The target is a polyhydroxyalkanoic acid system protein from Acidobacteriota: MRGATGTGPVVGLRRMSTLTIEVPTIKGMDDLRETLDAALHEEFPGGMLKWRWEGDVIELWGPGAKGRILREEGQLVGRADLGPPASLMRPVIEKKMTRVLQKVAV

The starting nanobody, numbered sequentially along its chain: QVQLQESGGGLVMTGGSLRLSCAVSGRTSDVVAIAWFRQAPGKEREFVSGMSWDGGESYSADSVKDRFTISRDKTKNTVYLQMNSLKPEDTAVYYCAAADPDSPGFRFDFRNADYWGQGTQVTVSS

The two are predicted to dock like this:
Amino acid sequence: MRGATGTGPVVGLRRMSTLTIEVPTIKGMDDLRETLDAALHEEFPGGMLKWRWEGDVIELWGPGAKGRILREEGQLVGRADLGPPASLMRPVIEKKMTRVLQKVAV
Amino acid sequence: QVQLQESGGGLVMTGGSLRLSCAVSGRTSDVVAIAWFRQAPGKEREFVSGMSWDGGESYSADSVKDRFTISRDKTKNTVYLQMNSLKPEDTAVYYCAAADPDSPGFRFDFRNADYWGQGTQVTVSS
Repeated sequence: MRGATGTGPVVGLRRMSTLTIEVPTIKGMDDLRETLDAALHEEFPGGMLKWRWEGDVIELWGPGAKGRILREEGQLVGRADLGPPASLMRPVIEKKMTRVLQKVAV
Repeated sequence: QVQLQESGGGLVMTGGSLRLSCAVSGRTSDVVAIAWFRQAPGKEREFVSGMSWDGGESYSADSVKDRFTISRDKTKNTVYLQMNSLKPEDTAVYYCAAADPDSPGFRFDFRNADYWGQGTQVTVSS
């Protein structure tokens, strides 16, 4: 992504931030379903974050946020693209999502 | 913990300008983002404009994005809302709000912000 606003042919700059969190686990996604739903409700109350299971992947979305949680090579992986308003809160979203994944990975 | 105090409201004619200020004091290390909201009589409080505390990003509602600019003075703990080309529908009490990341009710759209100022009235006359 480019640097600060105001360079070259200028558009109103809105950055998308990419967030990736990886946590080791020996569990499969079927074993994690109920615990993951509970942990997401705990860390993101109030209904702004939505999610849907698509097979062994969770698709997640909210105001300015899209992401997924899946299992890769012994890891539980969360990936997201954050724009406003979610991107204003990136450090908080990263901290809370890390807690979710760590709690369920055991 | 964090205190917010707005100032700069008042009466202004359509097409005029105002600059609102939000003085932030207390544990500013707990602040990750600051936003302005407004509430007109009989309406719900609505988001106007917000910025990350480090100043790297800002975002304004579509209804105001071409007219209002949020900014922060890096030498002070003060956030500003520059309001230009004001319209009667901008009449509202304007609130400054801050998010505490450890709040149990945290929402990343600021609707349940943890710290609120007292509000400052902006009235735009025809």

Nothing here is measured, and every structure and binding effect is a computed prediction.

Can you say whether tryptophan in place of Pro101, asparagine in place of Asp102, tyrosine in place of Arg107 and threonine in place of Phe108 raise predicted binding? They don't; they lower it, leaving no reliable pose. In the parent, the best design so far, these CDR3 residues supply a salt bridge to the target's Lys95 and nonpolar contacts including its Met48, Met89 and Val92. Asparagine lacks the charge and threonine lacks the ring, so either may contribute.

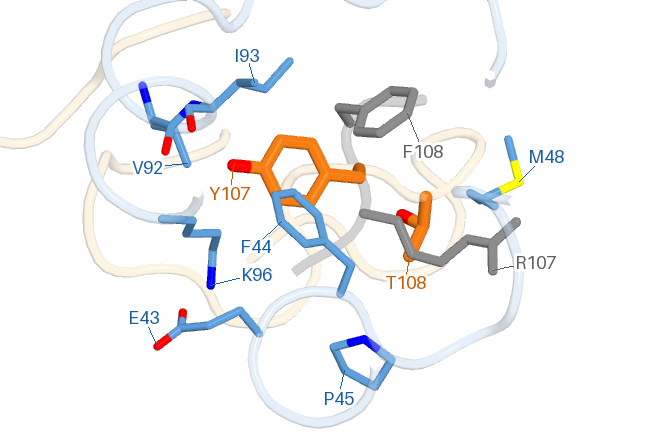
Threonine 108 and tyrosine 107, overlaid on the parent's pose near the target's Phe44, Met48 and Ile93, with old side chains gray, new ones orange and target residues blue. Throughout, dashed lines are the polar contacts of just the one model drawn; the text goes by what most predictions agree on, which may be fewer bonds.

Do tyrosine in place of Val32, histidine in place of Glu57, tyrosine in place of Arg107 and tryptophan in place of Phe110 sacrifice binding strength? Yes, predicted strength is sacrificed. The parent's Glu57 hydrogen-bonds to the target's Ser87, and its Arg107 to the backbone of the target's Gly46. Rings may suit those bonds poorly, but no dependable pose emerges to tell us.

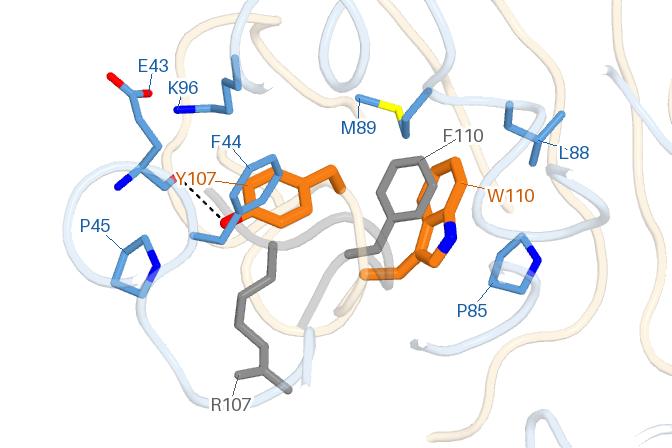
Tyrosine 107 and tryptophan 110 with the target's Phe44, Leu88 and Met89.

What is your verdict on tyrosine in place of Val32, threonine in place of Ser58 and leucine in place of Phe106: help, hindrance or neither? A predicted hindrance, with the pose unresolved. The parent's Val32, in CDR1, rests on the target's Val92, while its Phe106 covers the target's Met89, Val92 and Lys96. One side chain grows and another shrinks, possibly spoiling the fit against this helix.

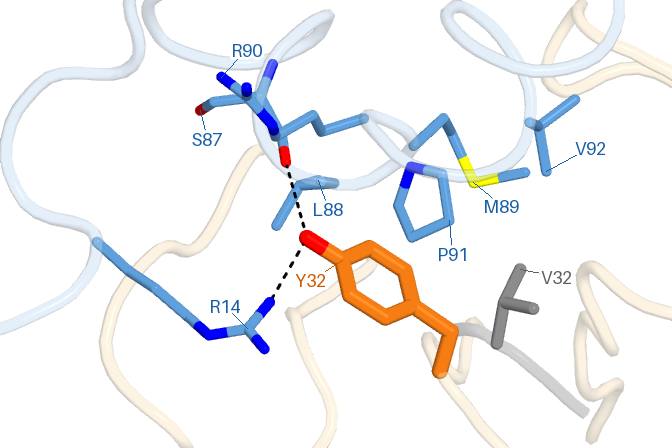
Tyrosine 32 with the target's Pro91 and Val92.

Do glutamate in place of Gly50, aspartate in place of Ser52 and glycine in place of Ser58 raise binding? They don't; predicted binding falls, and placement is uncertain. All three original CDR2 residues graze the target's Leu88, and two acids beside a leucine may be costly to shield from water.

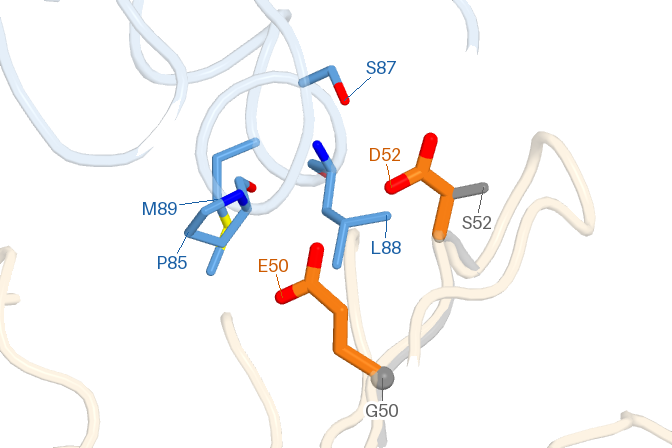
Glutamate 50 and aspartate 52, overlaid on the parent's pose near the target's Leu88.

Do alanine in place of Ser52, aspartate in place of Glu57, alanine in place of Pro104 and isoleucine in place of Arg107 sacrifice strength? No, predicted strength improves, and all four swaps enter the parent. The binder's Ala52 settles against the target's Leu88, and its Asp57 keeps the hydrogen bond to the target's Ser87. Its Ile107 trades arginine's contacts for the target's Phe44, Val92, Ile93 and Lys96, while its Ala104 makes only glancing contact. A better nonpolar match is plausible, though no swap is isolated.

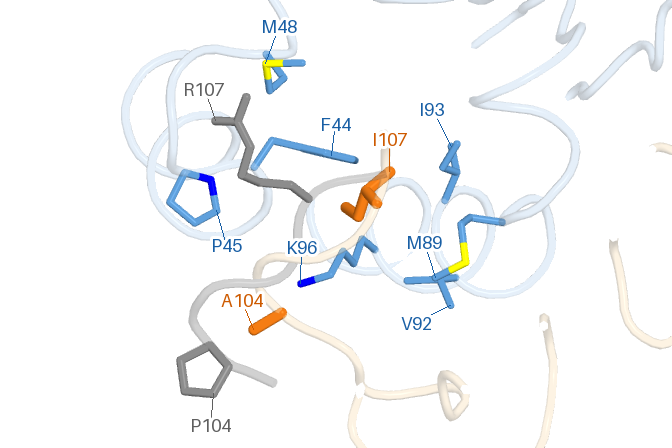
Isoleucine 107 and alanine 104 with the target's Phe44, Val92, Ile93 and Lys96.

Are arginine in place of Asp57, arginine in place of Ser58 and tyrosine in place of Phe110 a help, a hindrance or neither? A large predicted hindrance, with no convincing pose. Arginine reverses the charge of the residue bonded to the target's Ser87, and all three swaps add polar bulk near its Leu88 or Pro84, which may explain the drop.

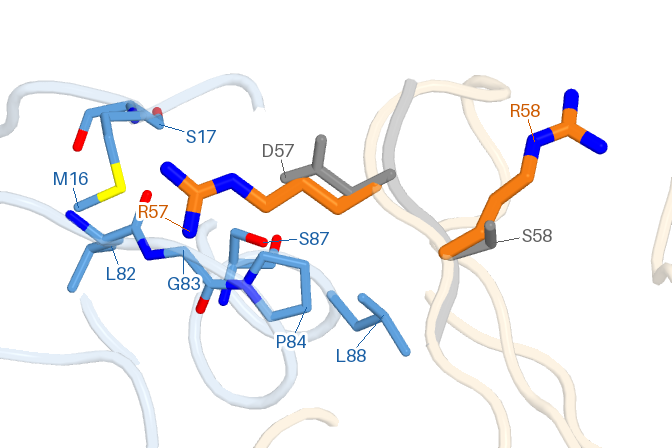
Arginines 57 and 58, overlaid on the parent's pose near the target's Pro84, Ser87 and Leu88.

Would you say serine in place of Ala33, lysine in place of Asp102 and leucine in place of Phe108 raise binding? They don't; the prediction is weaker and the pose unsettled. Lysine would face the target's Lys95 with a like charge instead of a salt bridge. The other swaps alter packing on the target's Leu88 and around its Met48 and Pro63, so repulsion is only one suspect.

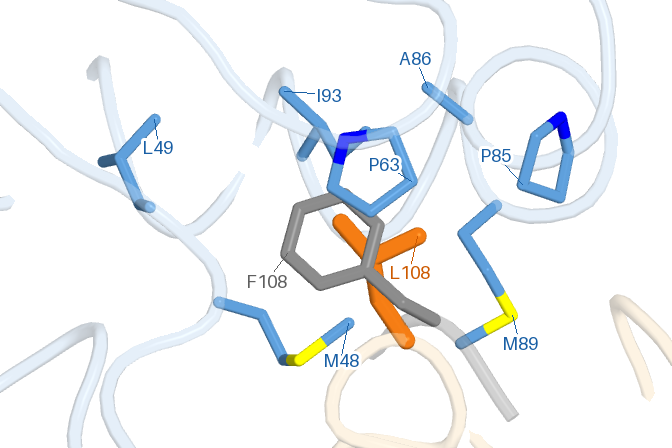
Leucine 108 with the target's Met48, Leu49, Pro63 and Ala86.

Do threonine in place of Ser58, leucine in place of Pro101 and tyrosine in place of Phe108 sacrifice strength? No, predicted strength improves greatly, and all three carry forward. Where proline only brushed the target, the binder's Leu101 lies against the target's Pro91. Its Tyr108 still meets the target's Met48 and Pro63, exchanging Leu49 and Ala86 for Pro85, while its Thr58 stays peripheral. The binder's Phe106 gains contacts as its Ile107 sheds some, so the benefit may come from CDR3 repacking as a whole.

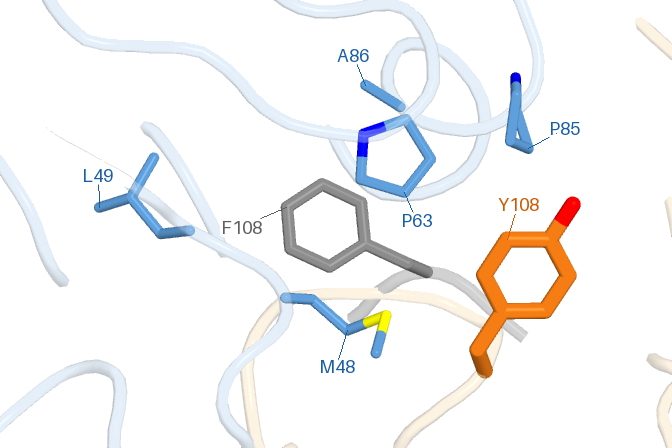
Tyrosine 108 with the target's Met48, Pro63 and Pro85.

How would you judge serine in place of Gly56 and glutamate in place of Phe110: help, hindrance or neither? A predicted help, and both join the parent. Unlike glycine, the binder's Ser56 makes a backbone hydrogen bond with the target's Arg15, perhaps because serine restrains the loop. Position 110 has no steady target contact in either the parent or the variant, so contacts cannot explain any part glutamate plays.

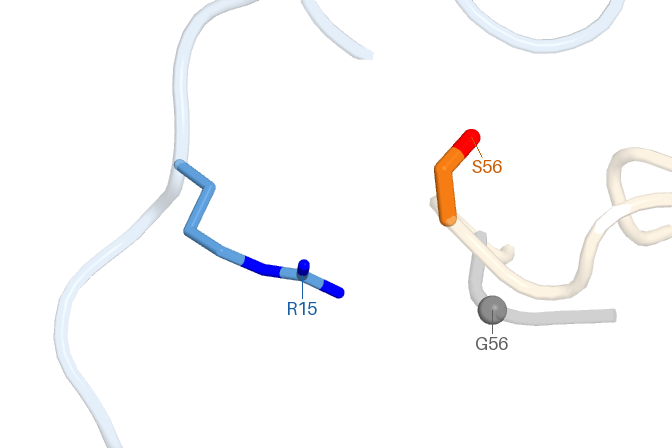
Serine 56 with the target's Arg15.

Do phenylalanine in place of Ala52, phenylalanine in place of Gly55, aspartate in place of Ser56 and asparagine in place of Tyr59 raise binding? They don't; predicted binding drops sharply, and the binder sits differently. The new rings find the target's Met48 and its neighbors, but position 56 loses the bond to the target's Arg15. The binder's Asn59 bonds to the backbone of the target's Leu88, giving up tyrosine's packing on its Pro84 and Pro85. New contacts need not make a better interface.

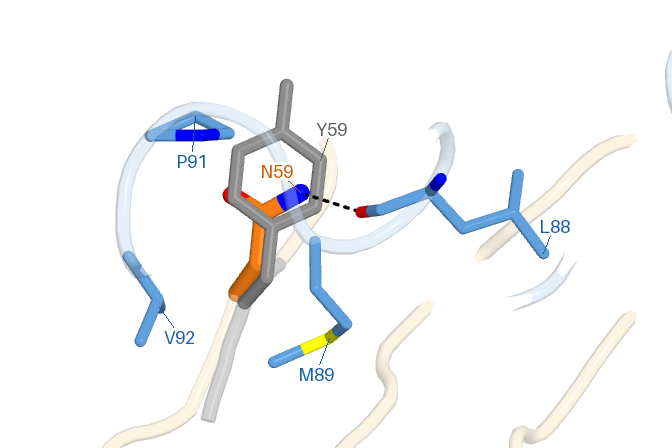
Asparagine 59 with the target's Leu88, Met89 and Pro91, the parent overlaid on the new pose.

Do threonine in place of Val32, leucine in place of Gly55, glycine in place of Asp100 and aspartate in place of Ser103 sacrifice strength? Yes, heavily in the prediction, which offers no trustworthy pose. The parent's Val32 lies on the target's Met89 and Pro91, and its Ser103 skims the target's Met89, Val92 and Lys96. Added polarity may suit this largely greasy surface poorly, and moving glycines could reshape the loops.

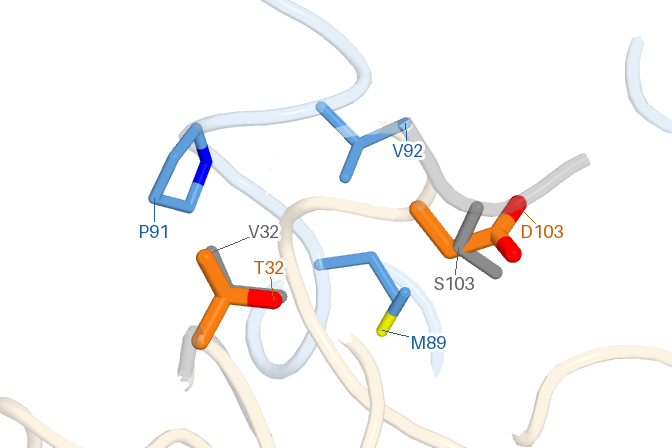
Threonine 32 and aspartate 103, overlaid on the parent's pose near the target's Met89, Pro91 and Val92.

Are tryptophan in place of Asp57 and valine in place of Ser103 a help, a hindrance or neither? A major predicted hindrance, and the binder cannot be placed with confidence. The parent's Asp57 nestles against the target's Pro84 and accepts a hydrogen bond from its Ser87, a role tryptophan seems ill suited to. Valine's share is unknown.

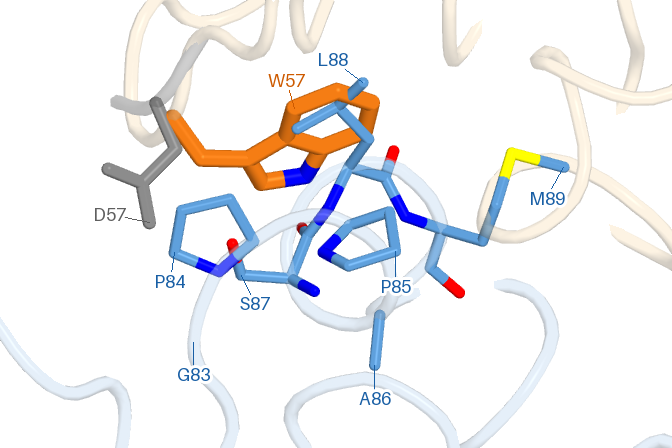
Tryptophan 57, overlaid on the parent's pose near the target's Pro84 and Ser87.

Can you say whether leucine in place of Ala52 and tryptophan in place of Leu101 raise binding? They don't; predicted binding is far lower, without a clear pose. The parent's Ala52 already touches the target's Leu88, and its Leu101 the target's Pro91 and Lys95. Both swaps stay hydrophobic, so excess size is a reasonable guess.

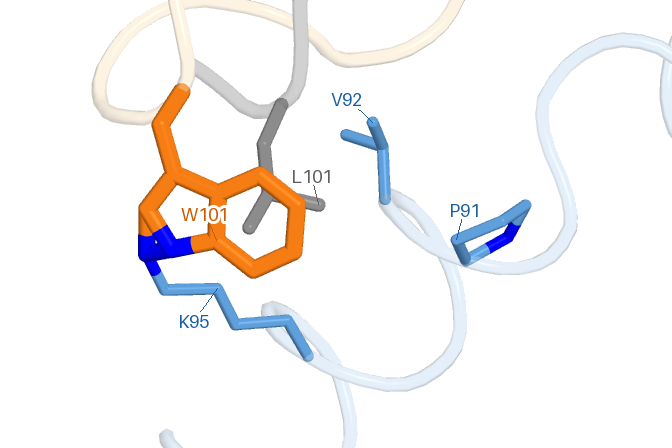
Tryptophan 101 with the target's Pro91, Val92 and Lys95.

Do serine in place of Ala52, glutamate in place of Asp57, proline in place of Leu101 and leucine in place of Ile107 sacrifice strength? Yes, much predicted strength is lost. Contacts with the target's Leu88 and Ser87 survive, but proline leaves its Pro91, leucine only skims its Met89, and the bond to its Arg15 disappears. A new salt bridge from the binder's Asp102 to the target's Arg99, among other gains, apparently fails to compensate.

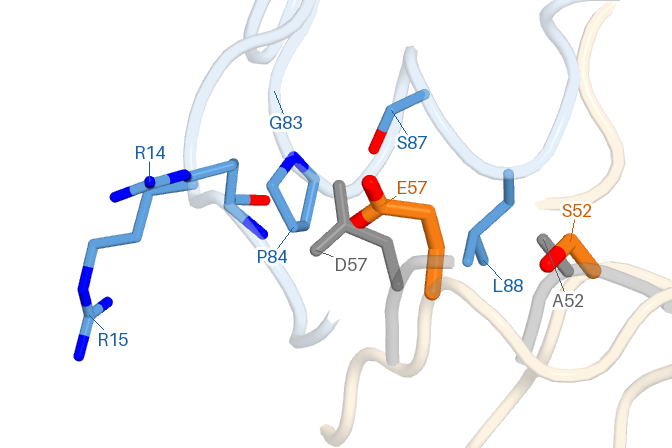
Glutamate 57 and serine 52 with the target's Arg15, Ser87 and Leu88.

What do you make of tyrosine in place of Val32, methionine in place of Ser56 and methionine in place of Asp57: help, hindrance or neither? A large predicted hindrance, with the pose in doubt. The swaps enlarge both CDR2 residues that bond to the target's Arg15 and Ser87, and methionine is a poor hydrogen-bond acceptor. Tyrosine at 32 again accompanies a loss, though never as the only swap.

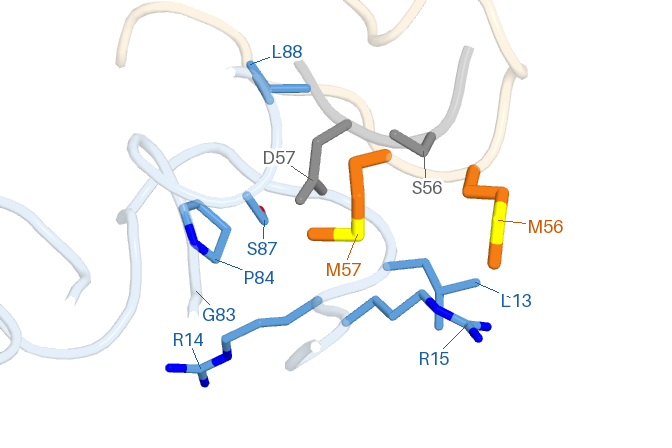
Methionines 56 and 57 with the target's Arg15, Pro84 and Ser87.

Do aspartate in place of Ser56 and isoleucine in place of Ser103 raise binding? They don't; predicted binding falls steeply, and no firm pose appears. An acid near the target's Arg15 sounds attractive, but the parent's bond there is a backbone one, which may depend more on loop shape than charge. Isoleucine could also crowd the target's Met89 and Val92.

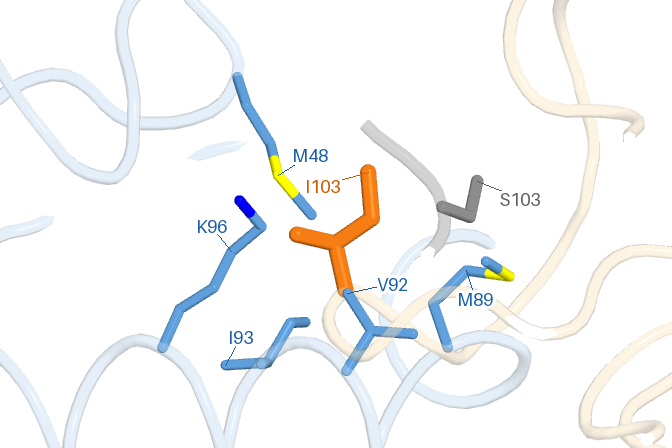
Isoleucine 103, overlaid on the parent's pose near the target's Met89, Val92 and Lys96.

Do leucine in place of Ala33, glutamine in place of Tyr59, isoleucine in place of Phe106 and valine in place of Tyr108 sacrifice strength? Yes, predicted strength suffers badly, and the pose is undetermined. Three rings go at once, which in the parent cover the target's Met48, Pro63, Pro84, Pro85, Ala86, Leu88 and Met89. Losing those broad surfaces probably matters, though leucine also adds bulk beside the target's Leu88.

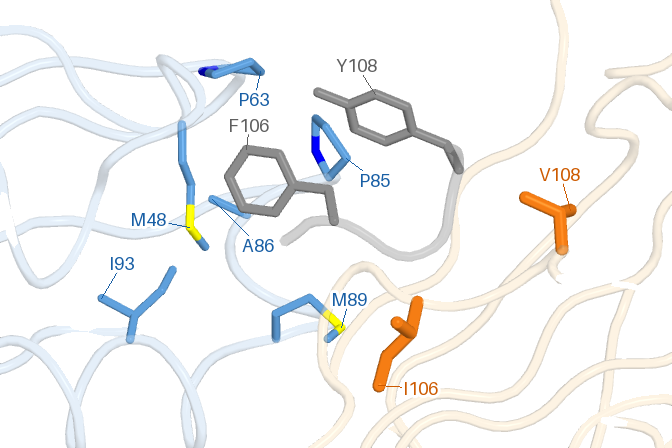
Isoleucine 106 and valine 108, overlaid on the parent's pose near the target's Met48, Pro63, Pro85 and Met89.

The best design comes from the ninth trial and is predicted to bind far better than the start, with a moderately confident interface: QVQLQESGGGLVMTGGSLRLSCAVSGRTSDVVAIAWFRQAPGKEREFVSGMAWDGSDTYSADSVKDRFTISRDKTKNTVYLQMNSLKPEDTAVYYCAAADLDSAGFIYDERNADYWGQGTQVTVSS

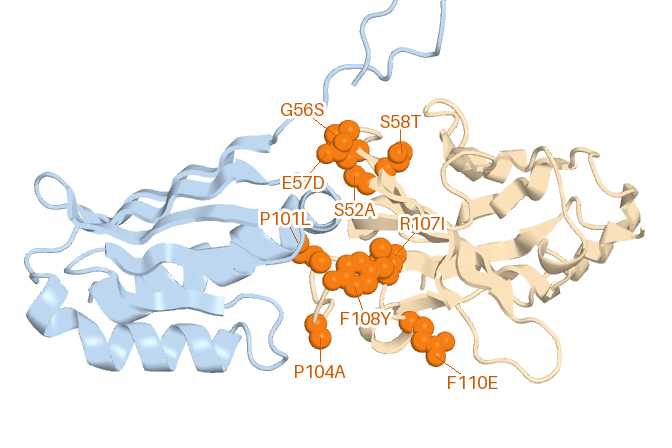
The final complex, with the target pale blue, the binder pale orange and side chains that differ from the start as orange spheres.

So what does this target want? The predictions favor nonpolar cover for its stretch from Pro84 to Pro91 and the nearby Met48 and Pro63. The binder provides it with aromatic rings at 59, 106 and 108, aliphatic side chains at 32, 101 and 107, and small alanines at 52 and 99. They also favor three polar links from the binder: Ser56 to the target's Arg15, Asp57 to its Ser87, and Asp102 to its Lys95.

They disfavor designs that add bulk at binder positions 32, 52, 56, 57 or 103, put charges beside the target's Leu88, remove the acid at binder position 102, or strip away the rings. Since every trial combines swaps, these preferences are inferences from groups of changes.